The target is a bacterial 3-oxoacyl-(acyl-carrier-protein) reductase, an enzyme of fatty acid synthesis. Its site is a strand edge flanked by two helices, with glutamates on the helices and a leucine and two arginines along the strand.

Target sequence: MTHRVALITGGAKGIGRGIALDLAQQQWCVAICYRTSAAEAEETARAIEARGGRALTRRCDVSEPTAAREFAATVEKEWGHIDALINGAGPYHRVNLFDETVAGWNEMFDGNLHPIFYLAQAVAPGMKARKYGRIITFSMANTEQMVSQPDVTAHYIAKAGVLILTRTLAKLLAPHGITVNTISPGFIDSGSAPPEELAGMTKRIPAGYIGTVDDVVAAVRFLLGDDARYVNGANIQISGAWGI

The binder is a nanobody, which starts as: QVQLVESGGGSVQAGGSLRLSCAASGNIDFIRVMGWFRQGPGKEREGVASIKIISGATYYTDSVKGRFTISQDNAKNTIYLQMNSLKPEDTAMYFCAGSEVSIFKALKPERYDYWGRGTQVTVSS

Structure prediction before any mutation:
């Protein structure tokens, strides 16, 4: 029996790592990429193998379209197919709009929005041929509100664009047995925030606590399962009711 | 440009030992896996052993487990293959290879981007 294959951008750390490890527990073959953190990617690969999965890592800046396409081709060459594309990479910076540089502005689009297009183009033909695929994108909580974001303007616009791109891909790929859905995390503790910062964030969250990587992973597991075959073009906010 | 240079091949009686070396030079900073491959008379090239450069994790084809050991010296950018209890079936041209893709059990030749010229190992009965 052929194992399921996932391609995860941003899979060396954080939410992407959590997804990779969850799929490894289910015996998936998991390919992750990294830009600079080879040691963290290898540690995640070891953790995948320890959980019964198979791991592949490759240095890949997905903001470069040739690199993104080559990564997808490497995974298809190694394992024959890609069942799930998880677009987990997403650079982030805070800067007031009038202090932003053109380079910083472009970086937010190049890293958060454009790679979804590159990788969807790369993986869709194989998914269409097999009449099966799962594509997950990541936006952020509050993007459907379309509000002012003076300190994260480019990032917010790119993440709102992810919602539109997801709906377009869902509509075009649905006839081929492919679902395309967005997850929009709110405040998620990936383990690096100081305790006093966490306390301040908690006051803003109606649920009264900060979410965990596992809260996001549970939604991803649902979307990748057979029970989610009719969920398509959706945006699932994982925020404890923050940002609505 | 990556250069891989093998050494240590030769002739030996069955039951003997040899140690192969592969020195890597050039633009090698992105190599993540190295391996040893062999090609016997009339046979296709097959993977023998591989090592992940960062973690040190090793993998061996079944026919050499317990007899061959792959290792590395990162200060010298060199990998080794210690071959003990050699059999006539081990007679082959042995190749060093490198890849920028990190994957465990990397014994397929098509995964490798860089290749040495090979060194001959001959095991007489």
């Amino acid at each position: 029996m052929t194992h399921r294959v996932a391609l995860i951008t941003g899979g060396a750390k954080g939410i992407g790592r959590g997804i990779a490890l969850d799929l490894a527990q289910q015996q998936w073959c998991v390919a992750i990429c990294y830009r600079t953190s080879a040691a963290e990617a290898e540690e995640t690969a070891r953790a995948i193998e320890a959980r019964g999965g198979r791991a592949l890592t490759r240095r890949c800046d997905v903001s470069e379209p040739t690199a993104a396409r080559e990564f997808a081709a490497t995974v298809e060459k190694e394992w024959g197919h890609i069942d799930a594309l998880i677009n987990g990479a997403g650079p982030y910076h805070r800067v007031n709009l009038f202090d932003e540089t053109v380079a910083g502005w472009n970086e937010m689009f190049d890293g958060n929005l454009h790679p979804i297009f590159y990788l969807a183009q790369a993986v869709a033909p194989g998914m269409k041929a097999r009449k099966y695929g799962r594509i997950i994108t990541f936006s952020m909580a509050n993007t459907e509100q379309m509000v002012s974001q003076p300190d994260v303007t480019a990032h917010y616009i790119a993440k709102a664009g992810v919602l539109i791109l997801t709906r377009t891909l869902a509509k075009l790929l649905a006839p081929h047995g492919i679902t395309v859905n967005t997850i929009s995390p709110g405040f998620i503790d990936s383990g690096s925030a100081p305790p006093e910062e966490l306390a301040g964030m908690t006051k803003r969250i109606p649920a009264g606590y900060i979410g965990t990587v596992d809260d996001v992973v549970a939604a991803v597991r649902f979307l990748l399962g057979d029970d989610a075959r009719y969920v398509n073009g959706a945006n699932i906010q994982i925020s404890g009711a923050w940002g609505i | 440009q990556v250069q891989l240079v093998e050494s240590g091949g030769g002739s030996v009686q069955a039951g003997g030992s040899l140690r192969l070396s592969c020195a890597a030079s050039g633009n090698i900073d992105f190599i993540r896996v190295m391996g040893w491959f062999r090609q016997g008379p009339g046979k296709e090239r097959e993977g023998v052993a591989s090592i992940k450069i960062i973690s040190g994790a090793t993998y061996y084809t079944d026919s050499v487990k317990g007899r061959f050991t792959i290792s590395q010296d990162n200060a010298k950018n060199t990998i080794y293959l210690q071959m003990n209890s050699l059999k006539p079936e081990d007679t082959a041209m042995y190749f060093c290879a490198g890849s920028e893709v990190s994957i465990f059990k990397a014994l397929k030749p098509e995964r490798y981007d860089y290749w040495g010229r090979g060194t001959q190992v001959t095991v007489s009965s």

Numbering runs sequentially along each chain, without an antibody scheme. Every structure and binding effect here is predicted, and none is measured. Each round makes replacements in the reference, the best binder so far, and is compared with it.

What does F30N do in CDR1, where the binder's Phe30 rests against the target's Arg59?

Result: The variant scores above the starting design and becomes the reference. Asn30 hydrogen-bonds to Arg59, and binder Glu100 gains a salt bridge to target Arg58. A small polar residue may suit this charged stretch better than a ring.

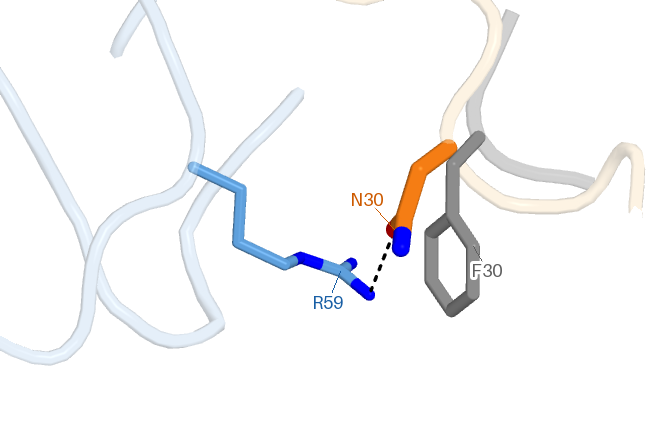
F30N beside target Arg59, with the old side chain gray, the new one orange and target residues blue. In every panel, a dashed line is a polar contact in that particular model; some don't hold up in repeat predictions, and the text doesn't count them.

How do N30T, E100F and S102F fare together? Asn30 bonds to target Arg59 and Glu100 to Arg58. Ser102, in CDR3, hydrogen-bonds to target Glu42 and pairs backbones with Thr57.

Result: They score far below the reference, with no reliable pose predicted. Phenylalanine can make neither the salt bridge nor serine's side-chain bond, though no single replacement can be blamed.

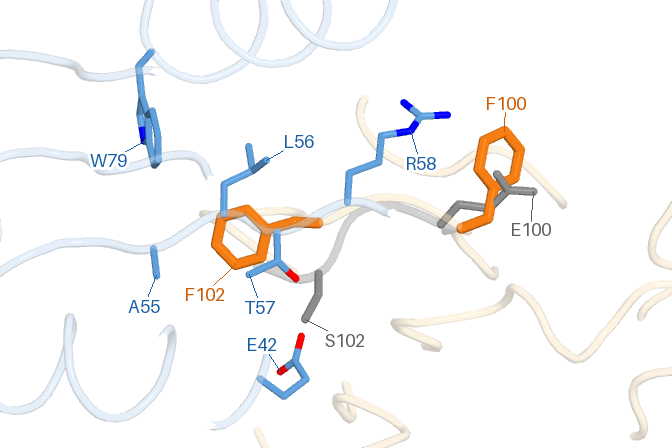
S102F and E100F laid onto the earlier pose, near target Glu42, Thr57 and Arg58.

What about R32L, K52R and S55W? Arg32 hydrogen-bonds to target Tyr34, while in CDR2 Lys52 forms a salt bridge with Glu42 and Ser55 only grazes it.

Result: The trio scores above the reference and is carried forward. Leu32 lies against target Thr57, Arg52 bridges to Glu49, and Trp55 covers Ala45 and Arg46. Broader coverage of the helix plausibly helps.

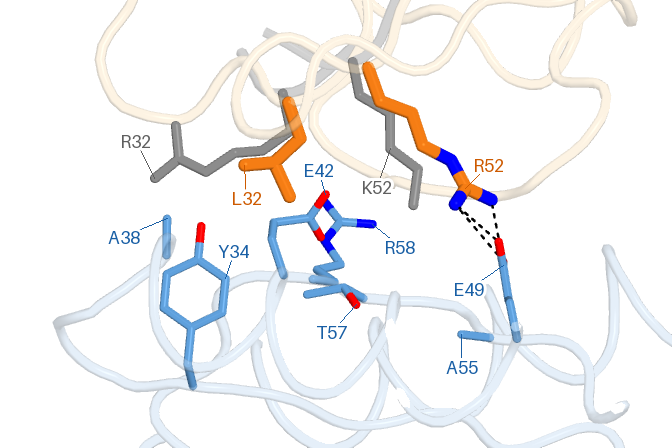
R32L and K52R near target Tyr34, Glu42, Glu49 and Thr57.

Suppose R52K and W55S give up those helix contacts, while V101I enlarges a valine touching target Leu56, Arg58 and Thr74. What follows?

Result: This design scores below the reference. Lys52 only brushes Glu42 and Glu49, Ser55 has no lasting contact, and Ile101 keeps Leu56 and Thr74. The thinner CDR2 interface is the likely cost.

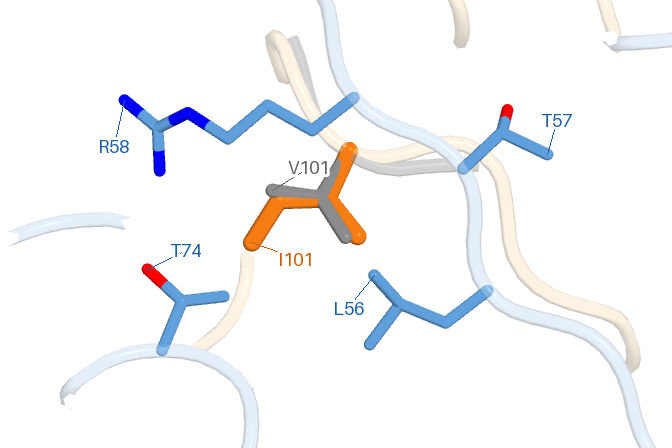
V101I near target Leu56, Arg58 and Thr74.

What happens with I54S and S102Y, when Ile54 leans on target Glu42 and Ser102 bonds to Glu42 and Thr57?

Result: The pair scores far below the reference and yields no dependable pose. A ring may crowd position 102, and serine offers little packing surface at 54; either could matter.

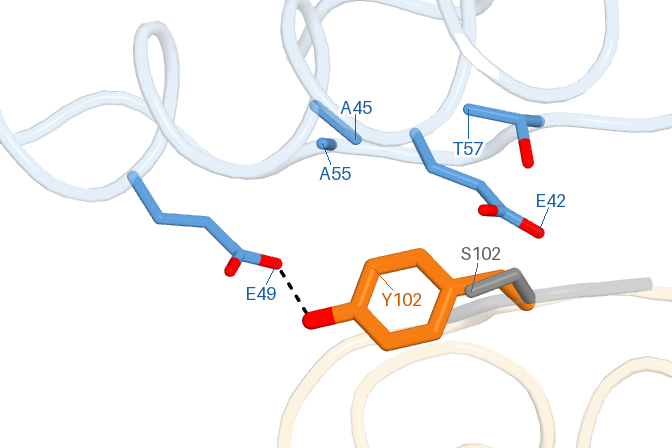
S102Y near target Glu42, Ala45, Glu49 and Thr57.

Where do R52Y, I54K and E110R lead? Arg52 bridges to target Glu49, Ile54 contacts Glu42, and Glu110 lightly touches Lys77.

Result: Scoring far below the reference, the variant cannot be placed with confidence. Tyrosine removes a charge partner for Glu49, and Arg110 might repel Lys77, so positive charge apparently needs careful placement even among glutamates.

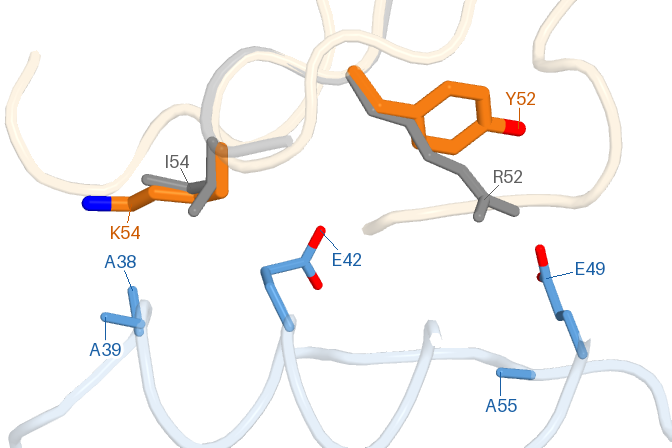
I54K and R52Y laid onto the earlier pose, near target Ala38, Glu42 and Glu49.

How do K108R and R111Q compare? In CDR3, Lys108 has no regular partner, and Arg111 forms a salt bridge with target Glu78.

Result: The design scores above the reference and takes its place. Arg108 now supplies the bridge, Gln111 hydrogen-bonds to the same glutamate, and Arg52 adds a bond to the backbone of target Ala55. Giving Glu78 two partners may explain the gain.

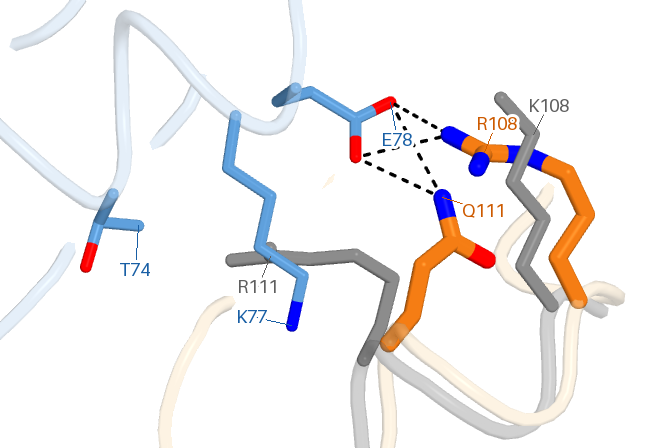
R111Q and K108R near target Thr74, Lys77 and Glu78.

What does I54V alone do, taking one carbon from the side chain against target Glu42?

Result: It scores level with the reference, which stays. Val54 contacts Ala38 and Glu42, so either branched hydrocarbon seems adequate.

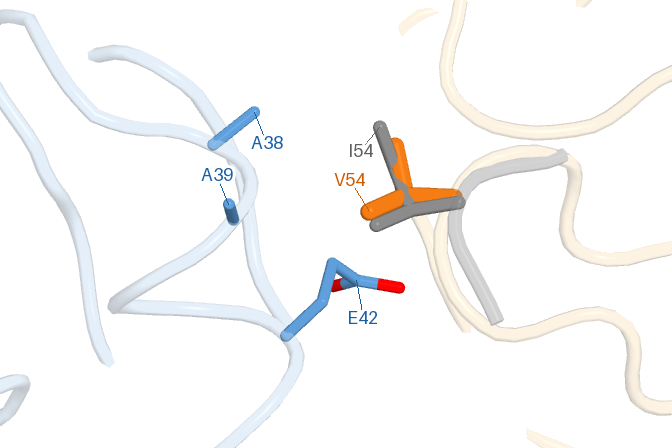
I54V beside target Ala38, Ala39 and Glu42.

What of S102R and F104D, given that Ser102 bonds to target Glu42 and Thr57, and Phe104 lies against Glu49?

Result: Together they score below the reference. Arg102 keeps the backbone pairing and bridges to both glutamates, but Asp104 puts negative charge beside Glu49. Arg52 loses target Ala55, and Trp55 loses Ala45. Repulsion or crowding may outweigh the new bridges.

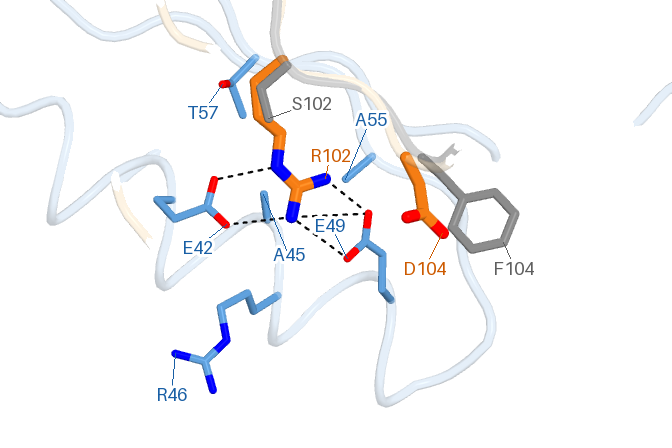
S102R and F104D near target Glu42, Ala45, Glu49 and Thr57.

What if N30D, at the hydrogen bond to target Arg59, accompanies I54V beside Glu42?

Result: The pair scores about the same as the reference and is not kept. Asp30 scarcely reaches Arg59, while Val54 touches Ala38, Ala39 and Glu42. Since I54V alone is neutral, Asn30's bond appears dispensable.

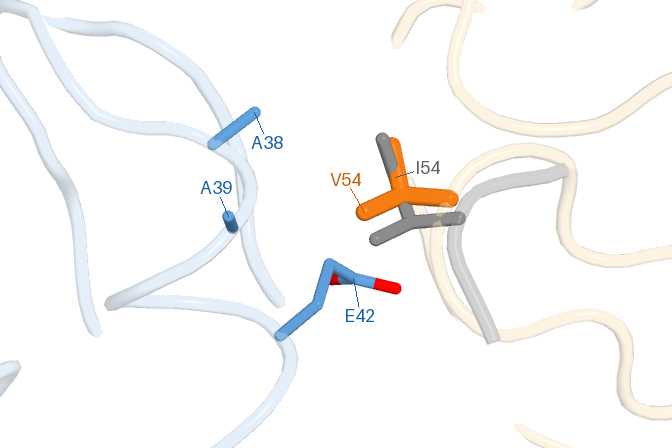
I54V against target Ala38, Ala39 and Glu42.

How do L32P, R52I and Q111L turn out? Leu32 skims target Tyr34, Thr57 and their neighbors, Arg52 bonds to Glu49 and Ala55, and Gln111 to Glu78.

Result: They score far below the reference. All three new residues make only glancing contact, and Trp55 leaves target Ala45. Hydrocarbons cannot replace the polar bonds, and proline may distort CDR1.

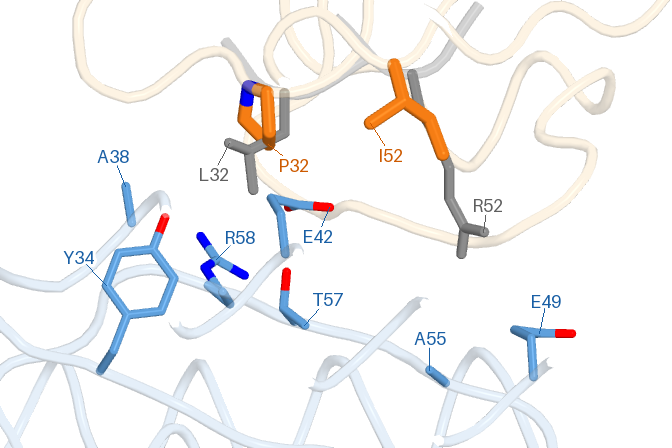
L32P and R52I near target Tyr34, Glu42, Glu49 and Ala55.

What comes of L32D and E100Y, with Leu32 lying loosely near target Glu42 and Thr57, and Glu100 bridging to Arg58?

Result: No trustworthy pose emerges, and the design scores far below the reference. Asp32 could repel Glu42, while tyrosine forfeits the salt bridge.

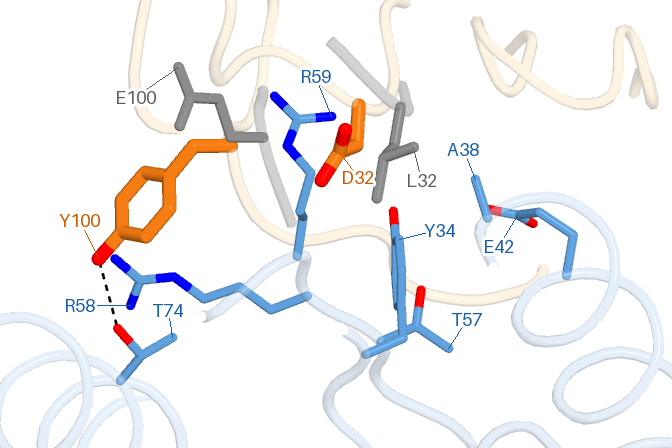
L32D and E100Y near target Tyr34, Glu42, Thr57 and Arg58.

And N30Y, I54T and R108K? The existing residues engage target Arg59, Glu42 and Glu78, respectively.

Result: This combination scores below the reference. Tyr30 rests on Arg59 and Thr54 on Glu42, but Lys108 lets go of Glu78, and Glu100 loses Arg58. That bridge is also absent with Phe30, suggesting that a ring at 30 interferes with it.

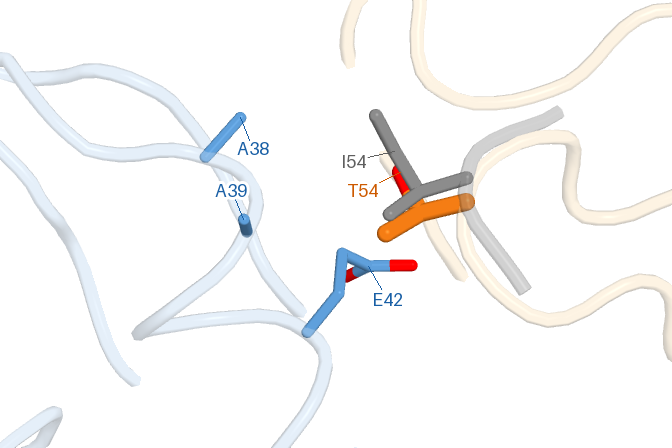
I54T beside target Ala38, Ala39 and Glu42.

What do W55E and Q111R bring? Trp55 spreads across target Glu42, Ala45, Arg46 and Glu49, and Gln111 bonds to Glu78.

Result: The variant scores below the reference. Glu55 bridges to Arg46 and Arg111 to Glu78, but Glu55 also approaches the like-charged Glu42, and Arg52 loses target Ala55. A broad, uncharged ring probably fits this mixed surface better.

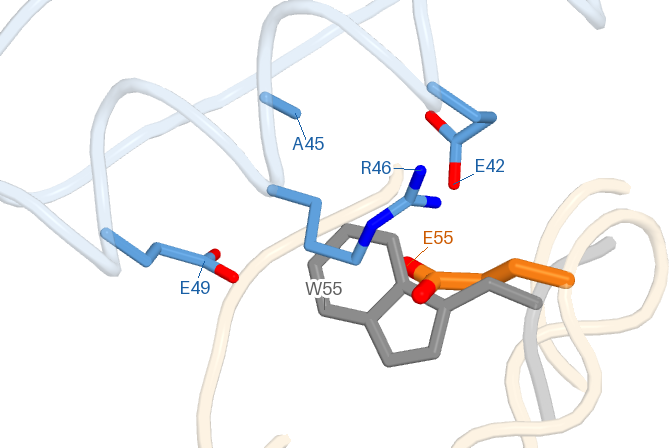
W55E near target Glu42, Ala45, Arg46 and Glu49.

How do V33T, V101I and F104K perform? Val33 has no consistent target contact, Val101 touches Leu56, Arg58 and Thr74, and Phe104 meets Glu49.

Result: The design scores above the reference and succeeds it. Thr33 stays off the target, Ile101 packs against Leu56, and Lys104 just reaches Glu49 and Ala55. Arg52 loses target Ala55, and Trp55 loses Ala45. These contacts do not explain the gain, although lysine may complement the nearby negative charge.

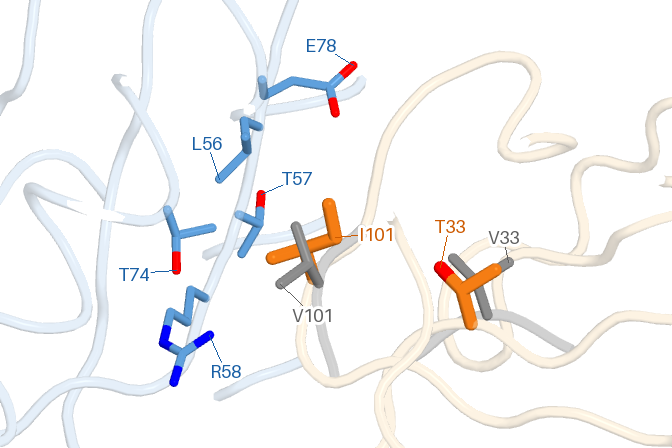
V101I and V33T, with target Leu56, Arg58 and Thr74.

What is the effect of W55N, E100W and S102H? Trp55 covers target Arg46 and Glu49, Glu100 pairs with Arg58, and Ser102 with Glu42 and Thr57.

Result: The trio scores far below the reference, without a credible pose. Rings again occupy 100 and 102, and lost bonds, crowding or reduced helix coverage could each contribute.

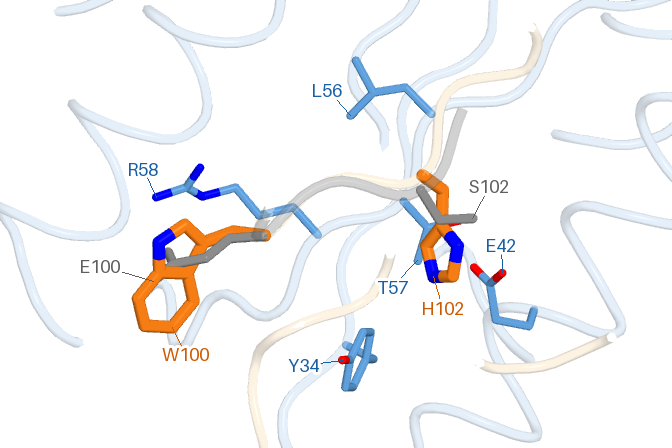
E100W and S102H laid onto the earlier pose, near target Glu42, Thr57 and Arg58.

What about I54A and S102G? Ile54 contacts target Ala38, Ala39 and Glu42, while Ser102 bonds to Glu42 and Thr57.

Result: These smaller residues score below the reference. Ala54 touches only Glu42, Gly102 keeps only the backbone pairing, and binder Ile103 loses target Trp79. Arg52 gains Glu42 and Ala55, and Trp55 gains Glu42, apparently without making up the difference.

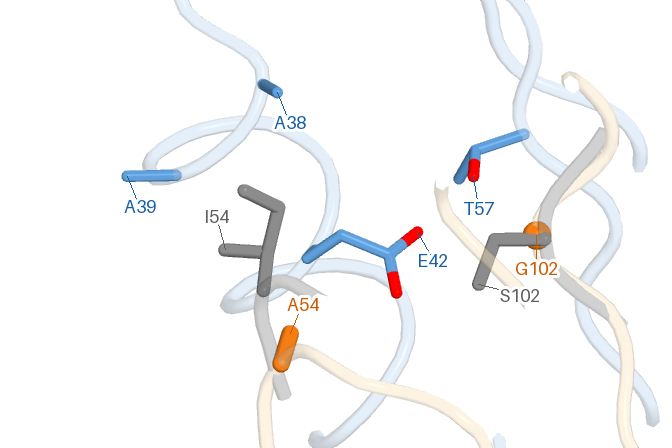
S102G and I54A near target Ala38, Ala39, Glu42 and Thr57.

The best design overall carries F30N, R32L, V33T, K52R, S55W, V101I, F104K, K108R and R111Q. It scores far above the start, and its interface is predicted with confidence.

Final sequence: QVQLVESGGGSVQAGGSLRLSCAASGNIDNILTMGWFRQGPGKEREGVASIRIIWGATYYTDSVKGRFTISQDNAKNTIYLQMNSLKPEDTAMYFCAGSEISIKKALRPEQYDYWGRGTQVTVSS

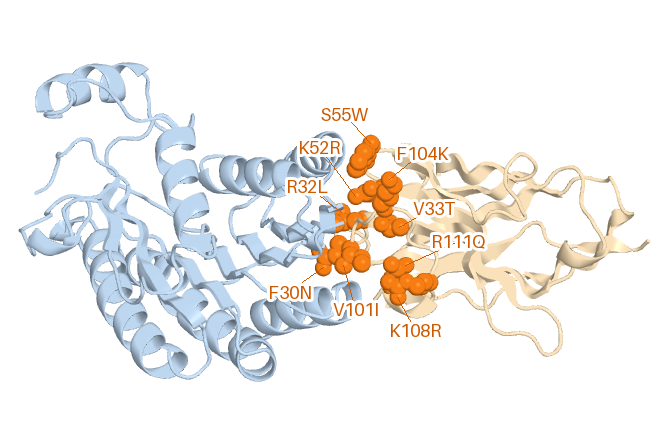
The final complex, with the target pale blue, the binder pale orange and side chains that differ from the start as orange spheres.

What, then, does this target want? Along its strand, the predictions favor binder Ser102 pairing with Thr57 and bonding to Glu42, Glu100 bridging to Arg58, and isoleucines at 101 and 103 against Leu56. In CDR1 they favor asparagine or aspartate at 30, near target Arg59, and leucine at 32, against Tyr34 and Thr57.

On one helix, they favor binder Arg52 facing Glu49, isoleucine or valine at 54 over Ala38 and Glu42, and Trp55 across Arg46. On the other, they favor binder Arg108 and Gln111 sharing Glu78, with Glu110 at Lys77.

The predictions argue against rings at binder positions 30, 100 and 102, acids at 32, 55 and 104 near the target's glutamates, and giving up Arg52. Most of these warnings rest on combined replacements, so each is an inference from the pattern across rounds.